The target is a DUF4183 domain-containing protein from Bacillales.

Target sequence: MENMFSSKKASFIPQPFLSLPKAQCGPKRLFIHPQQVDALTFYTLSDGQKRVYASIDALHGHGTNIILNPDEVSYMNLFINGILQSKQSYDVINGQLVIHTEDVPIKGTPIILQMLSIR

Starting binder sequence: SRYVMILHLIYDGQNYQIIFIEEDGEFYLLAVVEQDGTVKHIEEKISKEDVDYYVSLPNATVVAEFELDDN

Here is the predicted structure of the unmutated complex.
């Protein structure tokens, strides 16, 4: 049977996921709690020197200019040049992102703070 | 109680955050968060075997596990 699954949800999943069986023949309704994930993404570029970034440093037209504090979200990720950073390599304090990596990212390097709320 | 697991997956040069929920022994794939912050809500019940498959991927890392409190 199984022809009861929703193809729209399966087709969204990246390729390694499409090979998994999803054998559900029971009720088609999904009652998941929490019901929502929201993501805010602060996007900026390194100037090669500073380690402290605030809303004014936001790259216009990309993501948000808002930096939320850790107690306002469920989880945060920092990406530098597309590479996920450890929690020890940065802090977010009073709406400011502070980077503690050994080297300052080189000028032009993308810095992305992803702020997730799960509710 | 509801428990969240966040899996970081690198696929085709892109970073994904795969968000799983466990509640009362049932597992759900809640959402996929793309690198640009786009959230694709999946909201499907999945098996523990499926969760274990995703966790076993060589390009995947569990980056968070926490309980959601409703106090």
């Amino acid at each position: 049977m199984e022809n009861m699954f929703s193809s729209k949800k399966a087709s969204f999943i990246p390729q390694p996921f499409l090979s998994l069986p999803k054998a559900q023949c029971g009720p088609k309704r999904l009652f998941i709690h929490p019901q929502q994930v929201d993501a805010l993404t602060f996007y900026t570029l390194s100037d090669g020197q500073k380690r402290v970034y605030a809303s004014i440093d936001a790259l216009h037209g990309h993501g948000t200019n808002i930096i939320l504090n850790p107690d306002e979200v469920s989880y945060m990720n920092l990406f530098i040049n597309g590479i996920l950073q450890s929690k020890q390599s940065y802090d977010v304090i009073n709406g400011q992102l502070v980077i503690h990596t050994e080297d300052v990212p080189i000028k032009g390097t993308p810095i992305i703070l992803q702020m997730l709320s799960i509710r | 109680s509801r428990y969240v697991m966040i899996l970081h997956l690198i696929y085709d040069g892109q970073n994904y955050q795969i968000i799983f929920i466990e509640e009362d022994g049932e597992f759900y794939l809640l959402a996929v968060v793309e690198q640009d912050g786009t959230v694709k809500h999946i909201e499907e019940k999945i098996s523990k075997e499926d969760v274990d498959y995703y966790v076993s991927l060589p390009n995947a890392t569990v980056v968070a596990e926490f309980e959601l409190d409703d106090n």

The structures described here, and all effects on binding, come from computational prediction and have not been measured in a laboratory.

The first trial makes the replacements Leu30Phe and Ile42Leu in the starting binder, which serves as the template until a variant surpasses it. Leu30, in the binder's third strand, rests against target Val37, and loop residue Ile42 against target Phe12. Predicted binding is weaker. The binder shifts, with Phe30 spreading over target Ile32, Gln35, Gln36 and Val37, and Leu42 meeting target Leu20. Broader contact evidently need not mean a better fit, and both replacements are dropped.

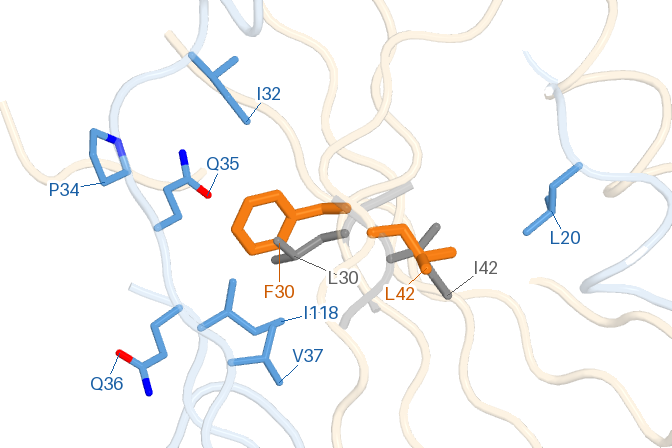
Leu30Phe and Ile42Leu near target Leu20, Ile32 and Val37, with old side chains in gray, new ones in orange and target residues in blue. Only one of the repeated predictions is pictured each time, with dashes for its possible hydrogen bonds; the text counts only contacts that most of the models share.

The second trial combines Glu34Lys and Val63Ile. In the binder's third and sixth strands, Glu34 and Val63 form backbone hydrogen bonds to target Gln114 and Tyr75 respectively, and Val63 also lies against Tyr75. The pair is predicted to improve binding and enters the template. Both bonds survive a shift in pose, Ile63 reaches target Leu84, and binder Glu23 and Phe66 gain contact with target Ile32 and Tyr75. Isoleucine keeps valine's strand-favoring branched shape with a longer hydrophobic reach, which may help, although Lys34 could also contribute.

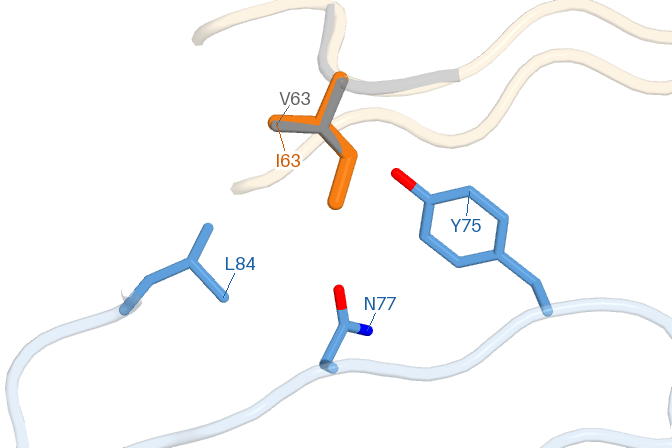
Val63Ile beside target Tyr75, Asn77 and Leu84.

Lys34Asn and Leu68Arg alter the strand residue bonded to target Gln114 and a loop leucine lying on target Ile118. Predicted affinity decreases. Asn34 only grazes Gln114, while Arg68 hydrogen bonds to target Ser74 and the backbone of Ile118. These polar contacts may be poor compensation for the lost backbone bond and hydrophobic packing.

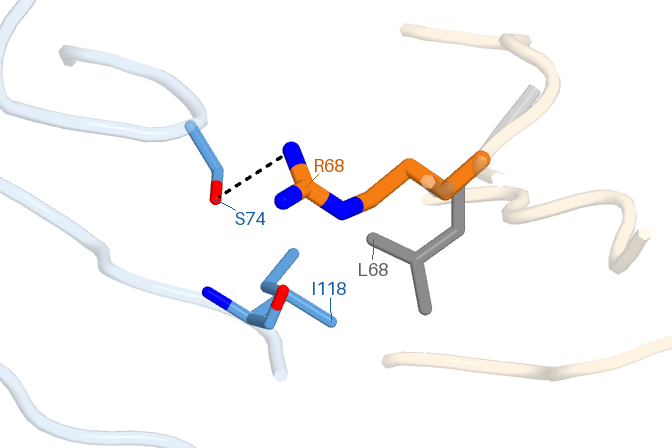
Leu68Arg with target Ser74 and Ile118.

The next trial pairs Glu23Phe, at a second-strand position touching target Ile32, with Lys34Gln, at the position bonded to target Gln114. Predicted binding is essentially unchanged, and the template stays. Phe23 finds no lasting partner, and Gln34 preserves the backbone bond. Neither the Ile32 contact nor a positive charge at binder position 34 appears essential.

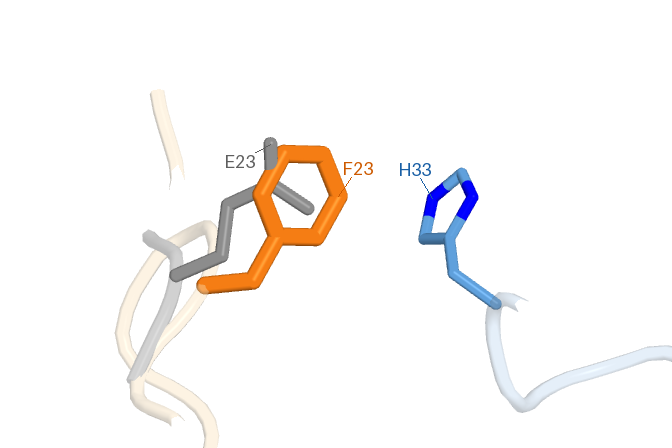
Glu23Phe near target His33.

Glu23Leu is then tried with Phe66Tyr, which changes a sixth-strand ring resting on target Ser74 and Tyr75. The combination is predicted to impair binding. Leu23 trades its predecessor's contact with target Ile32 for a slight one with Phe31, and Tyr66 merely brushes target Ser74 and Ile118. Since position 23 has already tolerated a replacement, the likelier cause is an added hydroxyl that unseats the ring from Tyr75.

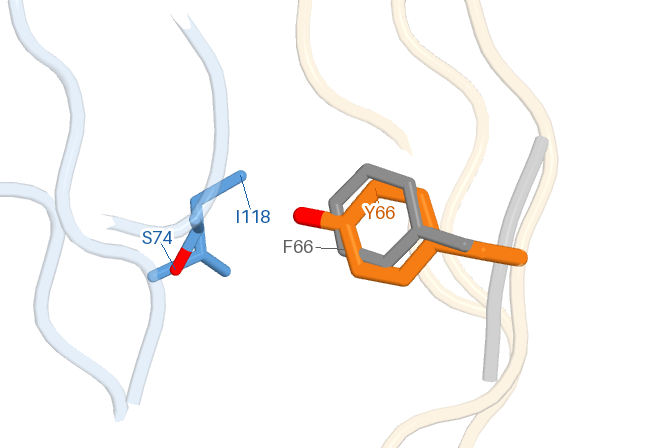
Phe66Tyr beside target Ser74 and Ile118.

Glu23Asn and Ala64Glu replace the binder's contact with target Ile32 and a small sixth-strand residue against target Tyr75. They are predicted to be harmful. Asn23 has no stable contact, whereas Glu64 stays on Tyr75 and forms a salt bridge with target Lys87. The neighboring binder Ile63, however, loses its backbone bond to Tyr75, suggesting that the longer side chain disturbs the alignment of the strands.

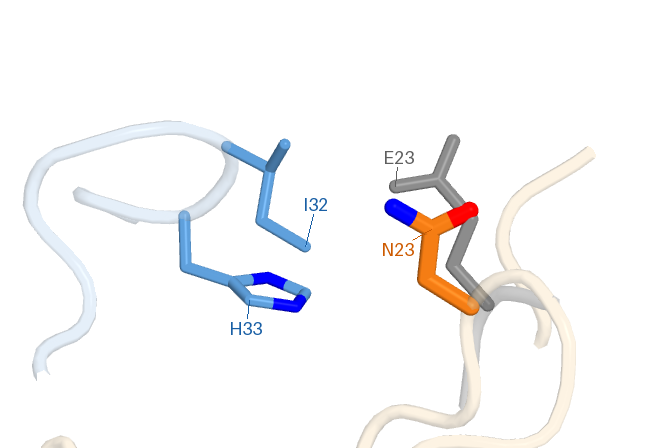
Glu23Asn near target Ile32 and His33.

Another trial at these positions, which face target Ile32 and Tyr75, uses Glu23Leu and Ala64Lys. Predicted affinity decreases sharply. Leu23 settles on target Phe31 and Lys64 still touches Tyr75, but the pose changes and binder Phe66 leaves target Ser74 and Tyr75. With either charge at position 64 accompanying a loss, size is a plausible problem, though neither replacement is tested alone.

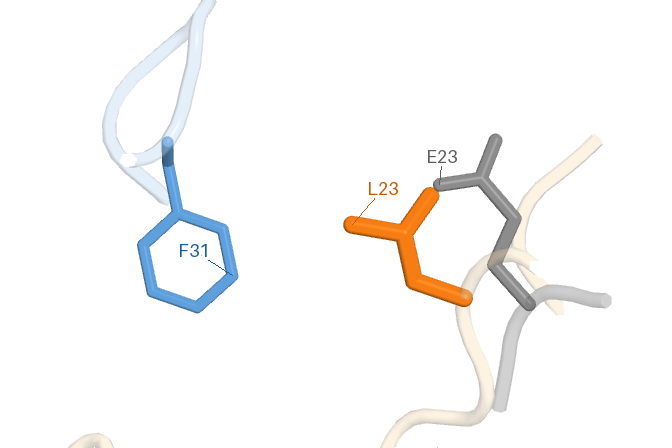
Glu23Leu beside target Phe31.

Ile63Phe and Leu68Met follow. The template's Ile63 bonds to target Tyr75 and touches Leu84, while its Leu68 covers target Ile118. Predicted binding is much weaker. Both hydrophobic contacts persist, but Phe63 lacks the backbone bond. An aromatic ring may be too bulky to let the strands meet as valine and isoleucine do.

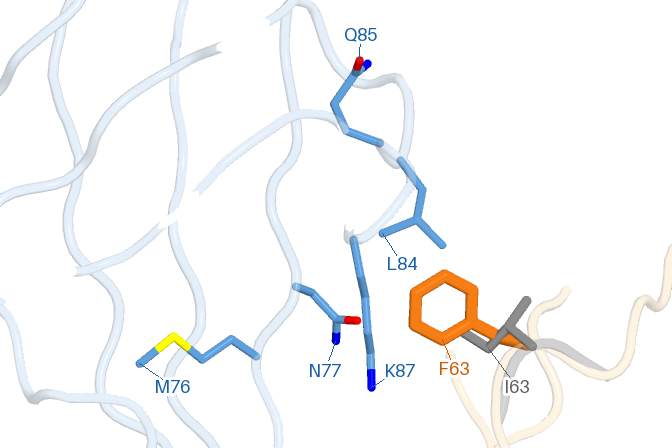
Ile63Phe among target Met76, Asn77, Leu84 and Lys87.

Gln17Tyr and Gln35Trp introduce aromatic rings into the binder. Gln17, in the second strand, hydrogen bonds to target Gln114, and loop residue Gln35 lies on target Phe79 and Ile112. The pair is predicted to impair binding severely. Tyr17 gives up the hydrogen bond and joins Trp35 on Phe79, while Trp35 retains Ile112. As the pose shifts, binder Asn15 loses target Phe79 and binder His8 loses target Leu84, so the rings probably crowd out existing contacts.

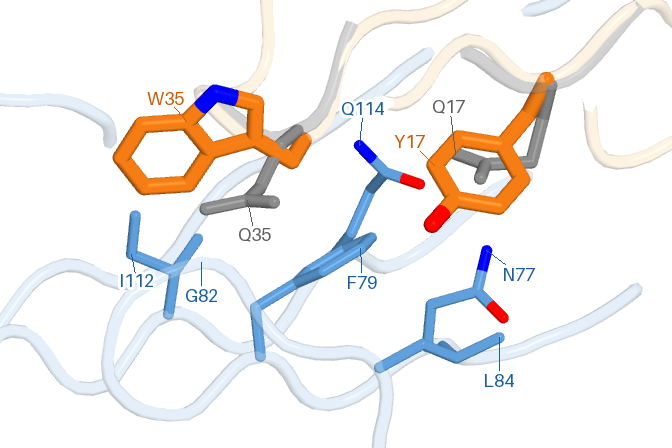
Gln35Trp and Gln17Tyr around target Phe79, Ile112 and Gln114.

The next replacements are Leu30Tyr and His41Asn. Leu30 touches target Gln35 and Val37, while His41, in the fourth strand, touches target Gln36 and Val37 and hydrogen bonds to the Val37 backbone. Predicted affinity increases, and both are carried forward. Tyr30 keeps the leucine's contacts, extends to target Ile118 and Arg119, and hydrogen bonds to the Arg119 backbone. The smaller Asn41 preserves the bond to Val37. Tyrosine's hydroxyl may supply an anchor that phenylalanine lacked, although the accompanying replacements differ between the two trials.

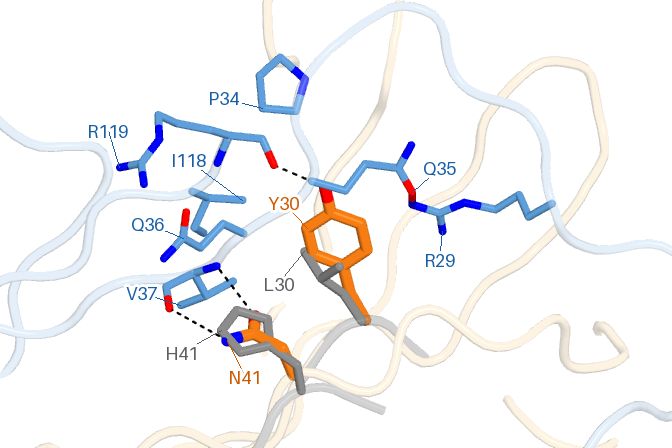
Leu30Tyr and His41Asn with target Gln36, Val37, Ile118 and Arg119.

Asn59Arg and Leu68Pro change binder loop residues that touch target Ile13 and Ile118, respectively. They are predicted to be very harmful. Arg59 has no consistent partner, and Pro68 scarcely reaches Ile118. Proline's short, constrained ring is probably a poor substitute for leucine on this hydrophobic surface.

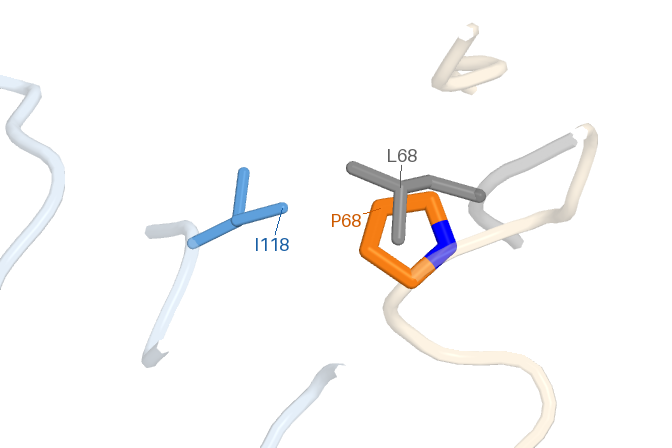
Leu68Pro beside target Ile118.

Ile19Tyr is combined with Gly37Val. The binder's Ile19, in the second strand, sits against target Val37 and Ile118, and its Gly37, in the fourth, lightly touches target Ala39, Thr41 and Gln114. Predicted binding is far weaker. Tyr19 keeps the same partners, but the new valine makes no steady contact, the binder moves, and its His8 leaves target Leu84. Either the larger ring or the loss of glycine's conformational freedom could be responsible.

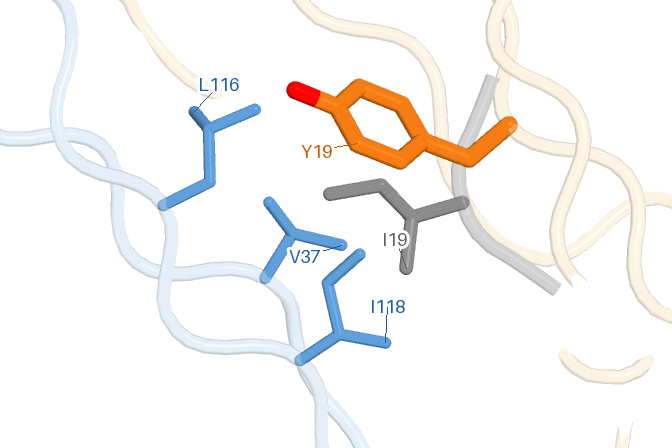
Ile19Tyr against target Val37, Leu116 and Ile118.

In the binder's first strand, His8Leu and Leu9Tyr replace residues resting on target Leu84 and Pro16. Predicted affinity decreases greatly. In the altered pose, Leu8 has no stable partner and Tyr9 only skims target Phe79. Both original contacts disappear, which may explain the loss and shows that a more hydrophobic residue does not necessarily pack better.

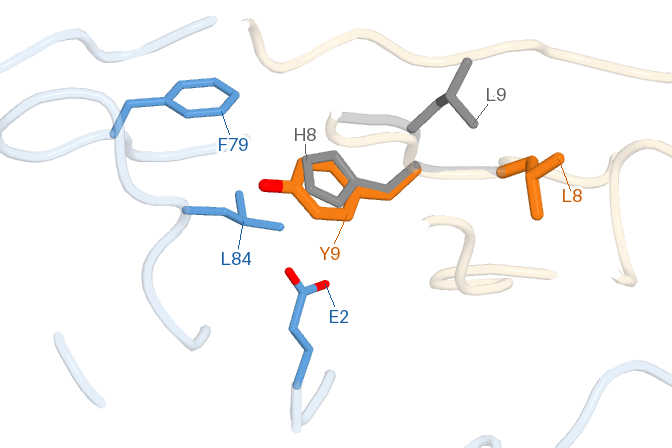
Leu9Tyr and His8Leu near target Glu2, Phe79 and Leu84.

Ile19Met revisits the position on target Val37 and Ile118, together with Lys45Arg at a fifth-strand residue that grazes target Gln24. The pair is predicted to impair binding strongly. Met19 adds target Leu116 to its partners, Arg45 makes no lasting contact, and the pose shifts. Given the similar outcome with tyrosine, position 19 may need the compact, branched shape of isoleucine.

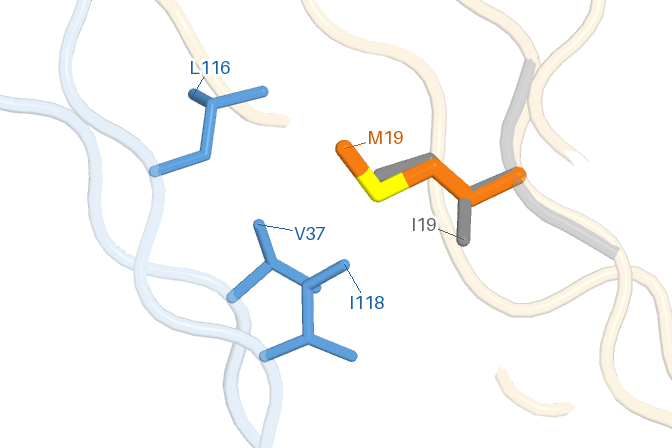
Ile19Met against target Val37, Leu116 and Ile118.

Asp36Leu and Glu44Asn come next. The binder's loop residue Asp36 forms backbone hydrogen bonds to target Thr41 and Tyr43, while fifth-strand Glu44 brushes the target from Pro21 to Gln24. The replacements are predicted to be harmless but bring no gain, so the template is retained. Leu36 keeps the Thr41 bond and exchanges the other for packing on target Tyr43 and Ile112, perhaps an even trade. Asn44 remains peripheral.

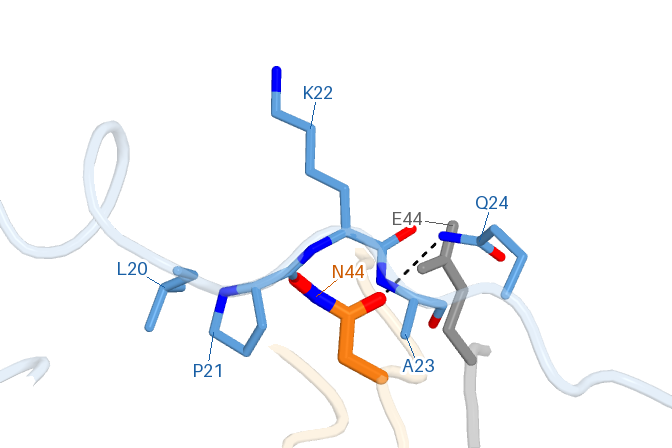
Glu44Asn near target residues Leu20 to Gln24.

Tyr11Val shortens a first-strand side chain lying along target Ile13 to Pro16, and Glu49Asp alters a helix residue with no steady target contact. Predicted affinity stays about level, and neither is adopted. The pose shifts, neither new residue engages the target, and binder Leu9 leaves target Pro16. This stretch of the target therefore seems to contribute little.

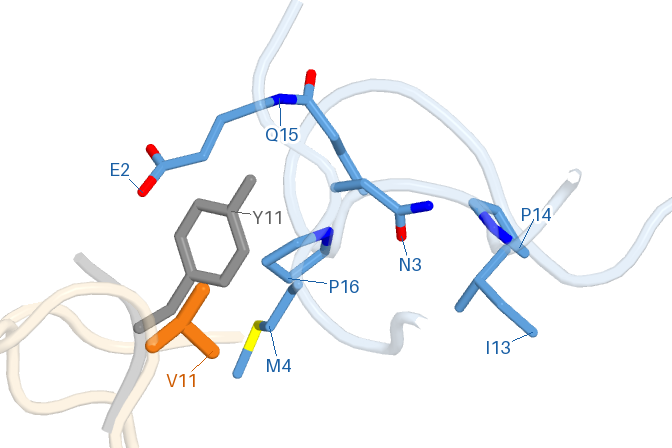
Tyr11Val near target Ile13, Pro14, Gln15 and Pro16.

Tyr28Asn and Asn41Tyr replace a third-strand residue on target Phe31 and the asparagine that touches target Gln36 and bonds to the Val37 backbone. Predicted binding is considerably weaker. These contacts all remain, but the pose changes and binder Tyr30 loses target Ile118 and its bond to Arg119, bonding instead to the backbone of target Gln35 and Gln36. A large ring at position 41 may displace Tyr30, though the loss of Tyr28 could also matter.

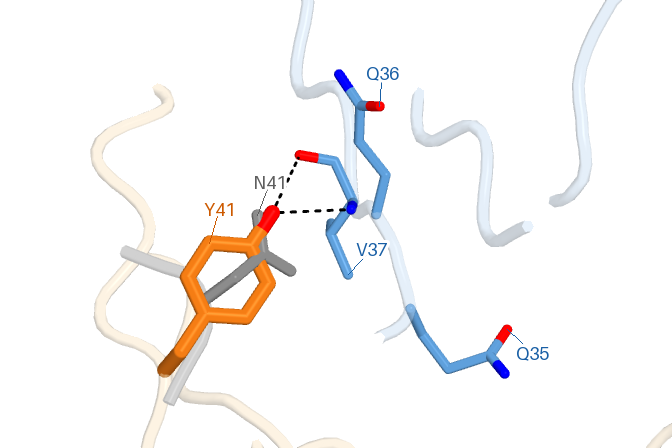
Asn41Tyr with target Gln35, Gln36 and Val37.

Gln35Met and Asp36Ser change adjacent binder loop residues. Gln35 lies on target Phe79 and Ile112 and has a backbone bond to Gln114, while Asp36 has backbone bonds to target Thr41 and Tyr43. The pair is predicted to be helpful and joins the template. In a shifted pose, Met35 contacts target Phe79, Gly82 and Ile112, and of those backbone bonds only the one from Ser36 to Thr41 remains. Flexible, nonpolar methionine plausibly suits this hydrophobic patch better than polar glutamine or bulky tryptophan, but serine may share the credit.

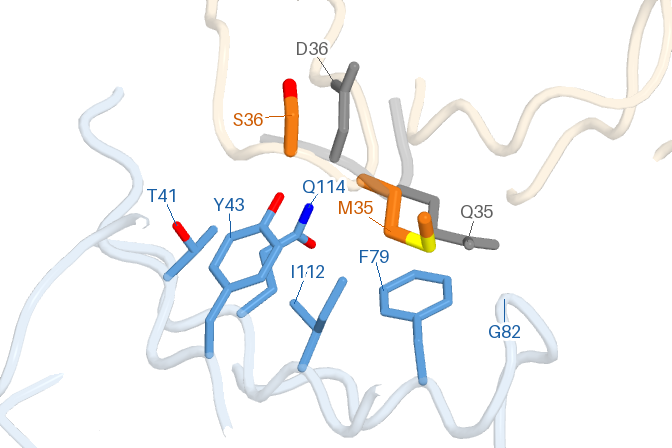
Gln35Met and Asp36Ser with target Thr41, Tyr43, Phe79, Gly82 and Ile112.

This variant is the best overall, carrying Leu30Tyr, Glu34Lys, Gln35Met, Asp36Ser, His41Asn and Val63Ile. Its interface is modelled with confidence, and its predicted binding is far stronger than that of the starting design.

Final binder sequence: SRYVMILHLIYDGQNYQIIFIEEDGEFYLYAVVKMSGTVKNIEEKISKEDVDYYVSLPNATVIAEFELDDN

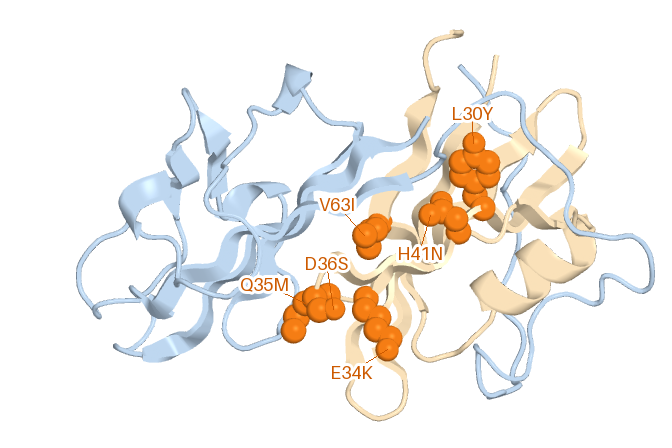
The final complex, with the target in pale blue, the binder in pale orange and side chains that differ from the start as orange spheres.

With the caution that every replacement is tested in a pair, the predictions favor a binder that combines backbone hydrogen bonds with closely fitted hydrophobic side chains. Around target Val37 and Ile118, they favor isoleucine at binder position 19, leucine at 68, a tyrosine at 30 that reaches the Arg119 backbone, and a modest polar residue such as asparagine at 41. Along target Tyr75 and Leu84, they favor a branched aliphatic residue at binder position 63, alanine at 64, phenylalanine at 66 and histidine at 8. Target Phe79 and Ile112 appear to suit methionine at binder position 35, with Gln17 and the backbone of position 34 bonded to target Gln114, and the backbone of Ser36 to target Thr41. Binder positions 11, 23, 44 and 49 seem more tolerant. The predictions disfavor aromatic rings at binder positions 17, 19, 35, 41 and 63, long charged side chains at 64, and new contacts gained by displacing those that hold the binder in place.